# Substitutions in a minibinder against human C11orf68

The target is human UPF0696 protein C11orf68.

Target sequence: EDGFTAEHLAAEAMAADMDPWLVFDARTTPATELDAWLAKYPPSQVTRYGDPGSPNSEPVGWIAVYGQGYSPNSGDVQGLQAAWEALQTSGRPITPGTLRQLAITHHVLSGKWLMHLAPGFKLDHAWAGIARAVVEGQLQVAKVSPRAKEGGRQVICVYTDDFTDRLGVLEADSAIRAAGIKCLLTYKPDVYTYLGIYRANRWHLCPTLYESRFQLGGSARGSRVLDRANNVELT

Starting binder sequence: TEDEVRKLFEKLIKLFERAMKRVEELLKKAEEAAKNGDTETAEKYLEEAKYLALKARLIIYFLKELAEETGNEEFKRMAEEAKRIIEEAEKRLKEVEEKVKEARS

Computed backbone of the complex, before any changes:
Amino acid sequence: EDGFTAEHLAAEAMAADMDPWLVFDARTTPATELDAWLAKYPPSQVTRYGDPGSPNSEPVGWIAVYGQGYSPNSGDVQGLQAAWEALQTSGRPITPGTLRQLAITHHVLSGKWLMHLAPGFKLDHAWAGIARAVVEGQLQVAKVSPRAKEGGRQVICVYTDDFTDRLGVLEADSAIRAAGIKCLLTYKPDVYTYLGIYRANRWHLCPTLYESRFQLGGSARGSRVLDRANNVELT
Amino acid sequence: TEDEVRKLFEKLIKLFERAMKRVEELLKKAEEAAKNGDTETAEKYLEEAKYLALKARLIIYFLKELAEETGNEEFKRMAEEAKRIIEEAEKRLKEVEEKVKEARS
């Protein structure tokens, strides 16, 4: 590892953020149009840069669905970043509790469940189920990466409003499972992303807060959820 | 490794520049929409500008981290200049936000 993995990831993420997105916005588009849109833009066929044979002719950074209740609120991210800079020069230890406090103080509370799937029917089916859950109001916002030229796994991100609200996070997990998704889910608060803290970081912080594993029977949620920070099962 | 680091730094600078151009374009569009009384459109452009400014500020964080880890003074100067640029853009962003709020009332 060259020690700059986070910087490379940030550059890739920034490029994807600035390239065009394919968006189904339920706030302005009737729900009856969703199935046609999903058929036109399956994530396993939408390519990052618009390869021949793709449904897209231009680069696509993300494919996204916004629910009717989606109201963007990033919080005080300027204040968050300023406080983070001050902390780094203060000599104080940086811990998961530090990040939680920064997020609360500056109201940067959103987070996301992540799943990684190979291109193909399984990915497209999972995405369609998530997109329908968003349009139907069980989830608020989701996005999926387009197909990379090299192939490899793609990621679906399902957002929640407040990572400190365990019930809300668990309800989103349940909605994902109700859409028939059985793969491993990991949950990452957005505060880590906004501060550029990825898995390989110099503070040895773990950006994954929760893990969800599908479980047949027993639980109304259909899953077992582990709190990674405290090594405690929530379900 | 020095060539690899410089390439990464230059890539981040180019992304920052691209983001700042887009923020300026969006702010101009937001102001124009507000002047025409279309506050819903103005707010959408403003929202997008805010999002890109947040991402550009993350790029500055990484520019500073690269400068510190390498001890490269040229990188440090460029990161500080980028910081001044984003701070000015954020001031303009807030000014446009107030204009949009005034047009709504």

All structures and binding outcomes here are computational estimates, and none has been measured.

Trial 1. F62I and E90R alter the starting binder, whose Phe62 lies against target Ala6, Glu7, Ala10, Gly196 and Tyr198, and whose Glu90 meets target Gln78. With these substitutions, predicted affinity rises slightly, and the variant becomes the parent. Ile62 keeps only target Glu7, and Arg90 grazes Gln78, so the contacts do not explain the gain.

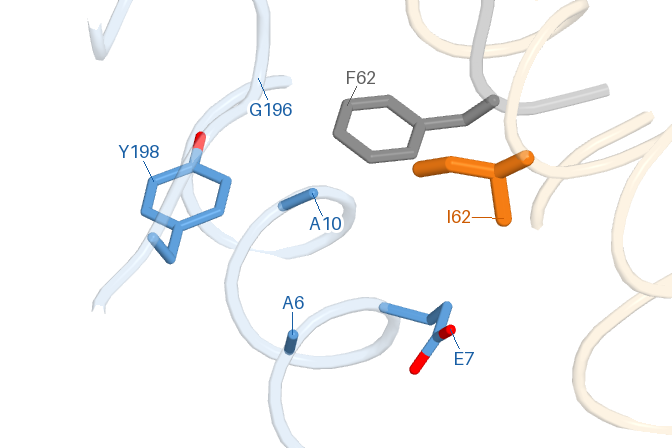
F62I beside target Glu7, Ala10 and Tyr198, with the old side chain gray, the new one orange and target residues blue. Only one of the repeated predictions is pictured each time, with dashes for its possible hydrogen bonds; some don't hold up in repeat predictions, and the text doesn't count them.

Trial 2. L15M, E65L and R90E come together. Binder Leu15 rests on target Ala11, Ala15 and Met18, while Glu65 and Arg90 brush target Arg202 and Gln78, respectively. The target is predicted to find this a looser partner, and the parent stays. Met15 trades target Ala11 for Met14, Leu65 meets target Glu7, and Glu90 hydrogen-bonds to Gln78. Methionine may fit the alanine patch less snugly, though its effect is not isolated.

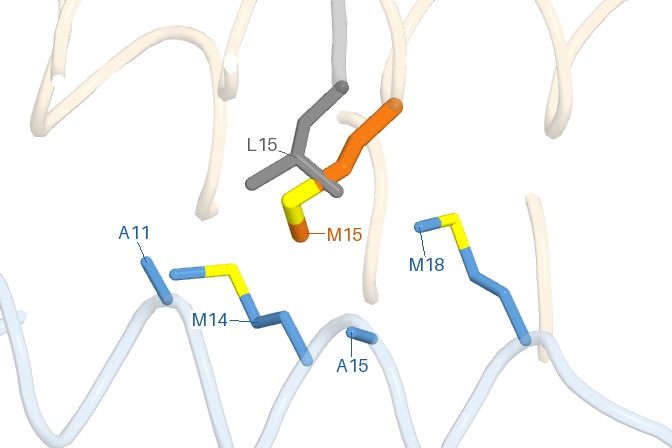
L15M beside target Ala11, Met14, Ala15 and Met18.

Trial 3. Y61W and R90E replace binder Tyr61, which has no stable contact, and Arg90, at the edge of target Gln78. In this variant the modelled interaction is roughly preserved, and the parent is kept. Trp61 only skims target Gln88, Arg202 and Trp203, and Glu90 finds no lasting partner. The larger ring apparently buries little extra surface.

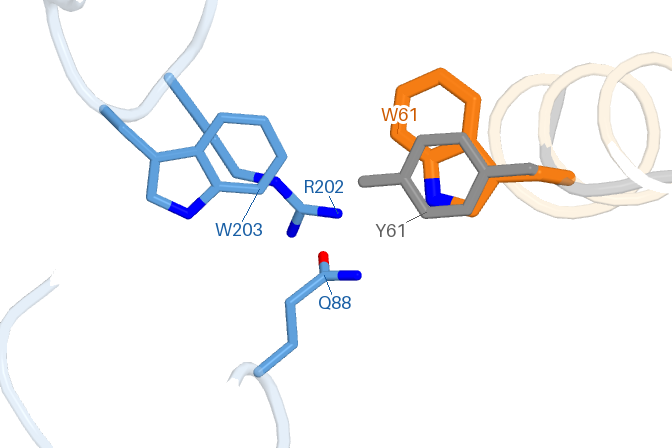
Y61W near target Gln88, Arg202 and Trp203.

Trial 4. Y61F and R90E change the same two largely unengaged binder residues. Predicted affinity falls slightly, so neither is kept. Phe61 settles against target Gln81, Trp84 and Glu85, and Glu90 hydrogen-bonds to target Gln78. Losses nearby may outweigh this: binder Leu54 leaves target Tyr194, and binder Arg57 loses its salt bridge to target Glu85.

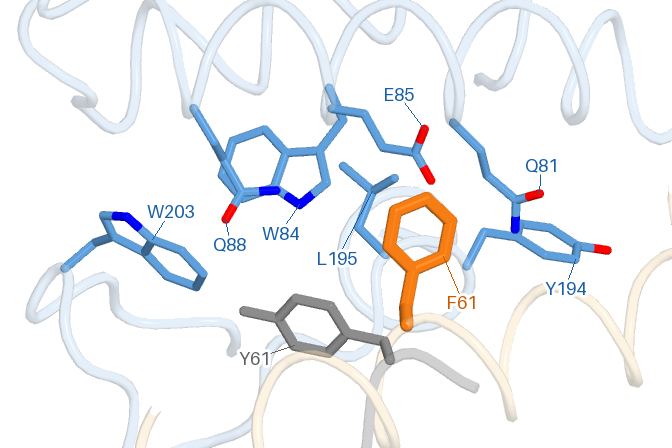
Y61F near target Gln81, Trp84, Glu85 and Tyr194.

Trial 5. K55M accompanies R90E. Binder Lys55 lies on target Met14 and pairs with Asp17, while Arg90 grazes target Gln78. With both engineered in, the target is expected to find the binder a tighter partner, and it becomes the parent. Met55 touches the same Met14 and Asp17, and Glu90 has no stable contact. Nonpolar packing at position 55 may repay the lost salt bridge, although the two substitutions are not separated.

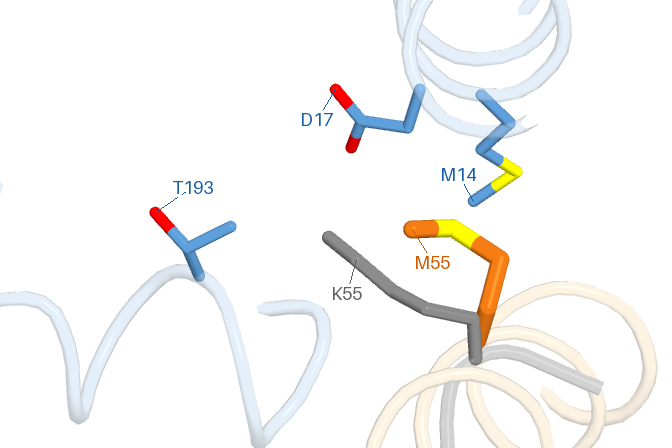
K55M beside target Met14, Asp17 and Thr193.

Trial 6. K50L and M55K replace binder Lys50, which has no lasting contact, and Met55, which covers target Met14 and Asp17. In this variant the computed interaction is weakened, and the parent stands. Leu50 stays unengaged, while Lys55 regains the Asp17 salt bridge without packing on Met14. Losing that nonpolar contact is a plausible cause.

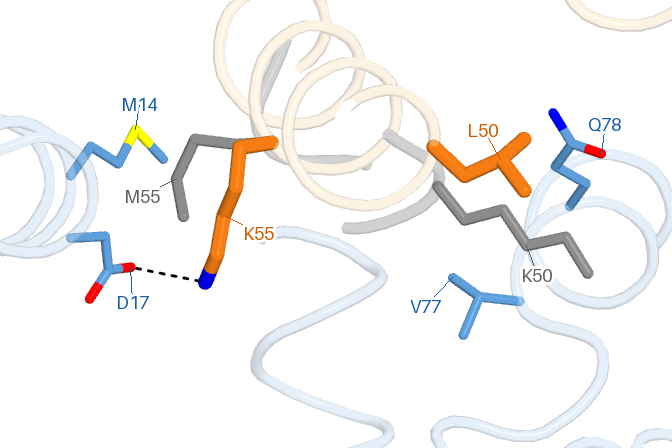
M55K and K50L with target Met14, Asp17, Val77 and Gln78.

Trial 7. K11A is paired with M55K. Binder Lys11 touches target Ala11 and forms a salt bridge with Glu12, and Met55 sits as before. Predicted affinity falls sharply, and the pair is dropped. Ala11 of the binder makes no stable contact, and Lys55 offers only its salt bridge to target Asp17. The steeper fall than in trial 6 suggests that the long, positive Lys11 contributes.

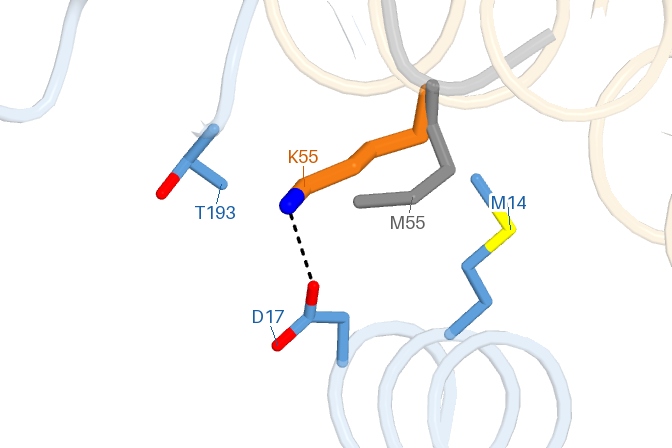
M55K beside target Met14, Asp17 and Thr193.

Trial 8. R57S alone shortens binder Arg57, which leans on target Gln81 and pairs with Glu85. The target is predicted to find this a slightly looser partner, so arginine stays. Ser57 scarcely reaches Gln81 and cannot form the salt bridge. The small cost would fit an exposed charge pair, for which water competes.

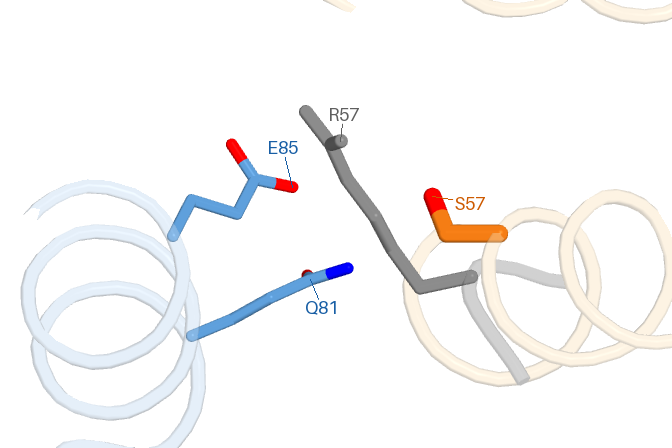
R57S beside target Gln81 and Glu85.

Trial 9. L15M and M55K replace binder Leu15, on target Ala11, Ala15 and Met18, and binder Met55, on target Met14 and Asp17. The modelled interaction is weakened, and the parent is retained. Met15 touches target Met14 and Ala15, Lys55 pairs with Asp17, and binder Arg18 loses its hold on target Met18. As in trial 2, methionine may disturb this patch, but M55K could also account for the loss.

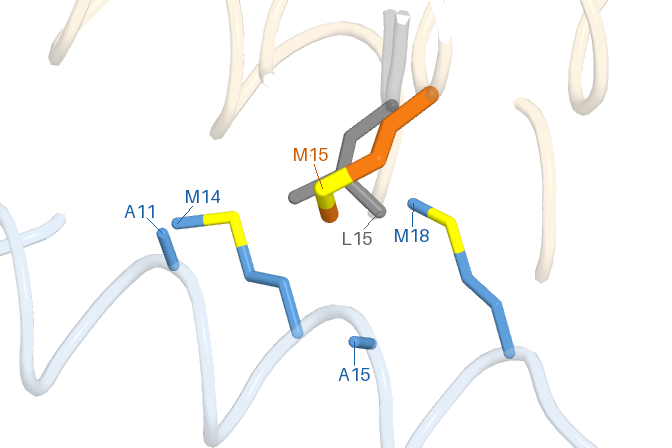
L15M among target Ala11, Met14, Ala15 and Met18.

Trial 10. E65M and E90L remove two binder acids: Glu65, close to the likewise negative target Glu7, and Glu90, which has no stable contact. Through these substitutions predicted affinity rises, giving a new parent. Met65 lies against target Phe4 and Glu7, while Leu90 just brushes target Gln78. Exchanging charge repulsion for packing at position 65 is a likely contribution, though neither substitution is tested alone.

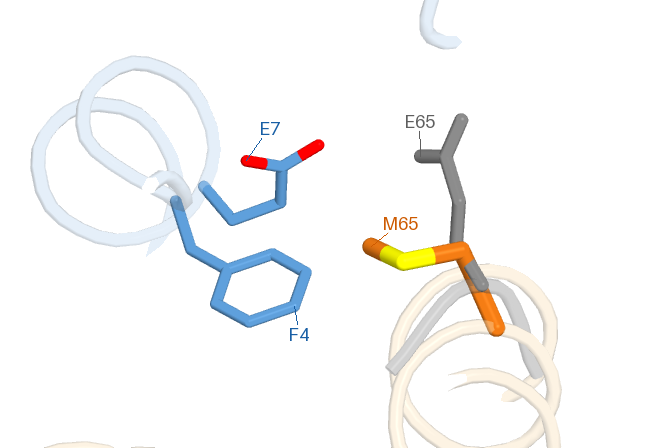
E65M beside target Phe4 and Glu7.

Trial 11. L54W comes with the reversions M55K, M65E and L90E. Binder Leu54 sits on target Val77, Gln81 and Tyr194, Met55 on target Met14 and Met18, and Met65 on target Phe4 and Glu7, while Leu90 grazes target Gln78. The target is expected to find this a slightly tighter partner, and all four carry forward. Trp54 spans target Ser74, Val77 and Tyr194, with a backbone hydrogen bond to Gln81, and binder Tyr61 engages target Trp84 and Glu85. These gains may offset the return of Glu65 beside target Glu7.

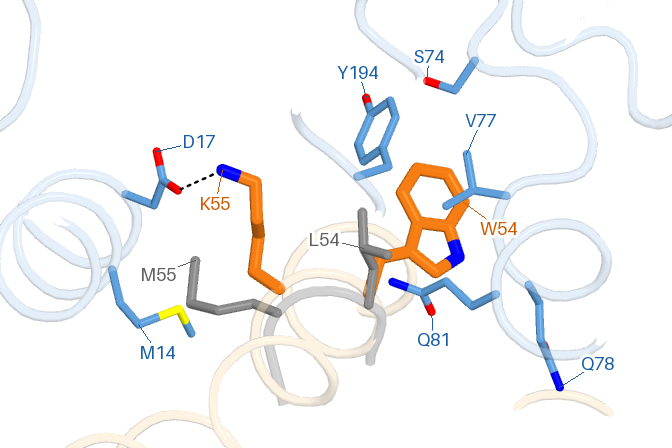
L54W and M55K with target Met14, Asp17, Ser74, Val77 and Tyr194.

Trial 12. W54M and I59M replace binder Trp54, on target Ser74, Val77 and Tyr194, and binder Ile59, on target Met14. In this variant the predicted interaction is weakened, and the parent stays. Both methionines keep most of those contacts, but binder Leu58 leaves target Gly196 and Tyr61 leaves target Trp84. Two flexible side chains may support the surrounding packing less well.

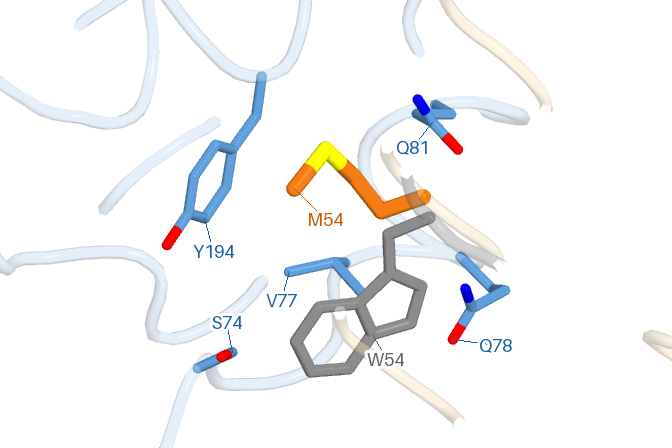
W54M beside target Ser74, Val77, Gln81 and Tyr194.

Trial 13. A19M and W54L change binder Ala19, which just reaches target Met14 and Met18, and the same Trp54. Computed affinity falls, and neither is kept. Met19 presses on both target methionines, while Leu54 touches target Val77 and Gln78 but misses Tyr194. That gap may matter, as may binder Tyr51 losing its hydrogen bond to target Asp17.

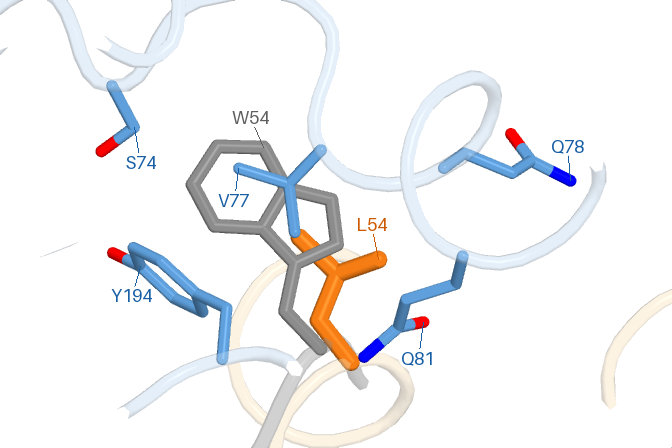
W54L beside target Val77, Gln78 and Tyr194.

Trial 14. W54I, L58I and E65Q are combined. Binder Trp54 covers target Ser74, Val77 and Tyr194, Leu58 meets target Tyr194, Leu195 and Gly196, and Glu65 sits near target Glu7. The target is predicted to find this a tighter partner, and it becomes the parent. Ile54 holds target Val77, Gln78 and Tyr194, Ile58 bridges target Met14 and Tyr194, and Gln65 hydrogen-bonds to target Glu7 and the Ala200 backbone. Better nonpolar fit and relief of repulsion could both contribute.

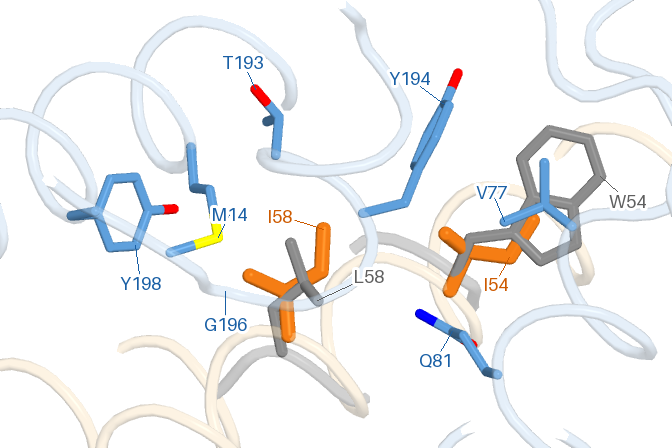
W54I and L58I with target Met14, Val77, Gln81 and Tyr194.

Trial 15. L8I and Q65E replace binder Leu8, against target Glu7 and His8, and binder Gln65, bonded to target Glu7 and Ala200. The modelled interaction is essentially preserved, and the parent is unchanged. Ile8 keeps both contacts and adds target Phe4. Glu65 forms a salt bridge with target Arg202, which may compensate for the lost hydrogen bonds.

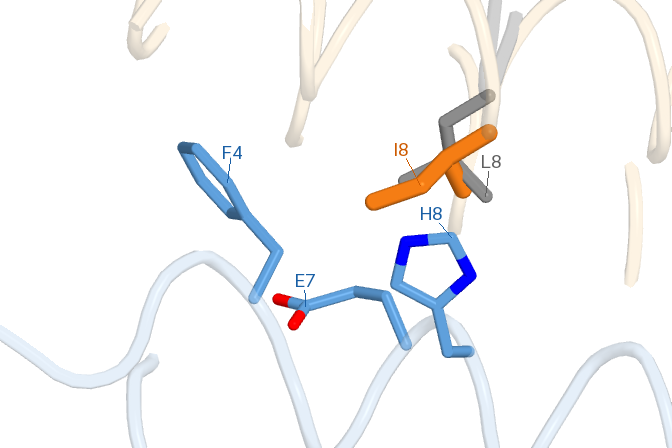
L8I beside target Phe4, Glu7 and His8.

Trial 16. E47R and Q65E alter binder Glu47, which has no lasting contact here, and the same hydrogen-bonded Gln65. Predicted affinity holds about steady, and the parent stays. Arg47 finds no partner, and Glu65 again pairs with target Arg202. Together with trial 15, this suggests that the gain in trial 14 owes more to the isoleucines than to glutamine.

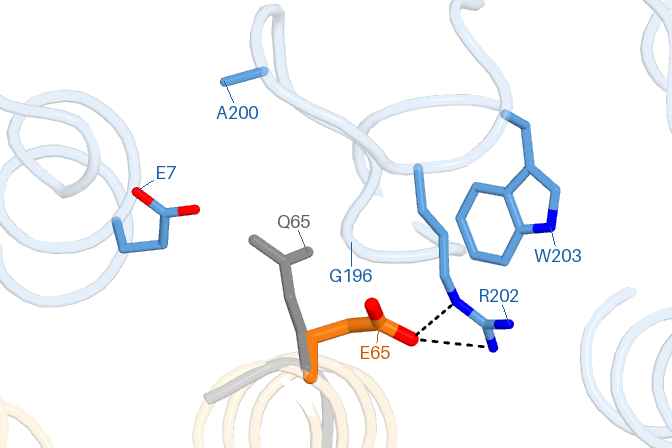
Q65E near target Glu7, Ala200 and Arg202.

Trial 17. I62H and Q65R replace binder Ile62, on target Glu7 and Tyr198, and Gln65, bonded to target Glu7 and Ala200. The target is expected to find this a looser partner, so both are dropped. His62 hydrogen-bonds to the backbone of target Gly196, and Arg65 pairs with target Glu7. Burying polar histidine may cost more than these bonds return, and binder Arg18 also loses its bond to the target Met18 backbone.

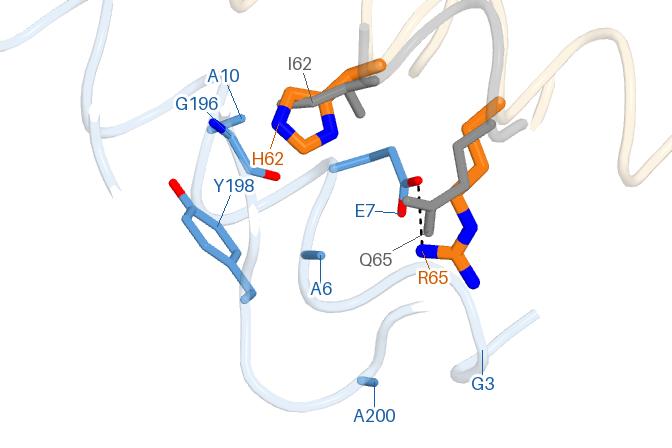
I62H and Q65R with target Glu7, Ala10, Gly196 and Tyr198.

Trial 18. E4A and K7E change binder Glu4, near the like charge of target Asp2, and binder Lys7, which has no stable contact. In this variant the predicted interaction is about the same, and the parent is kept. Binder Ala4 touches target Asp2, while the binder's new Glu7 stays unengaged. Repulsion at this edge probably costs little.

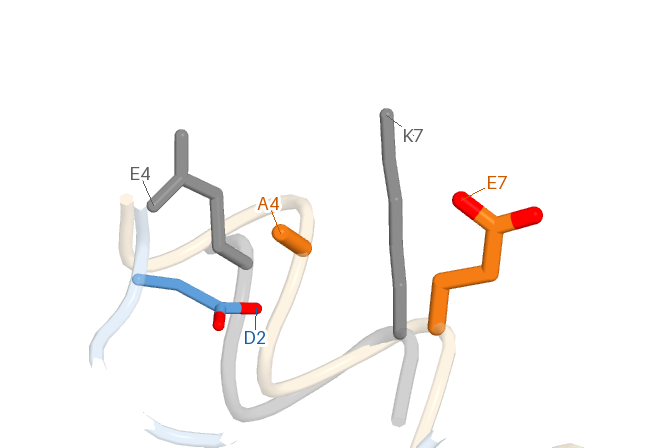
E4A and K7E near target Asp2.

The best design is the one from trial 14, which differs from the start by L54I, L58I, F62I and E65Q. It is predicted to bind far better than the starting binder, and its interface is modelled with confidence.

Final binder sequence: TEDEVRKLFEKLIKLFERAMKRVEELLKKAEEAAKNGDTETAEKYLEEAKYLAIKARIIIYILKQLAEETGNEEFKRMAEEAKRIIEEAEKRLKEVEEKVKEARS

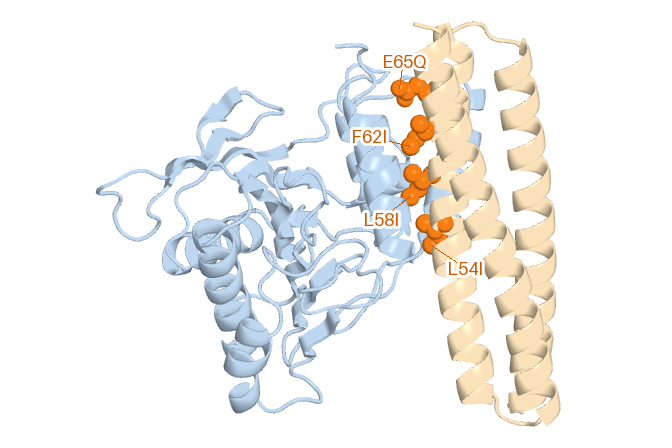
The final complex, with the target pale blue, the binder pale orange and side chains that differ from the start as orange spheres.

The predictions favor a nonpolar core on the binder's second helix: Ile54 against target Val77 and Tyr194, Ile58 between target Met14 and Tyr194, Ile59 on target Met14, and Ile62 by target Glu7 and Tyr198. Tryptophan also suits position 54. Position 55 seems to do best when it packs on target Met14, as methionine does and lysine sometimes does. On the first helix, they favor Leu15 over target Ala11, Ala15 and Met18.

Around this core, the favored designs place long, positive side chains by target acids: binder Lys11 by Glu12, Arg18 by Asp19 and Arg57 by Glu85. Binder Tyr61 is not bettered by the other rings tried. Neutral methionine or glutamine fits position 65, and glutamate appears tolerated when it reaches target Arg202.

The predictions argue against shortening binder Lys11 or Arg57, against methionine at 15, 19, 54 or 59, and against histidine at 62 with arginine at 65. Only R57S is tested alone, so the other preferences are inferred from combined substitutions.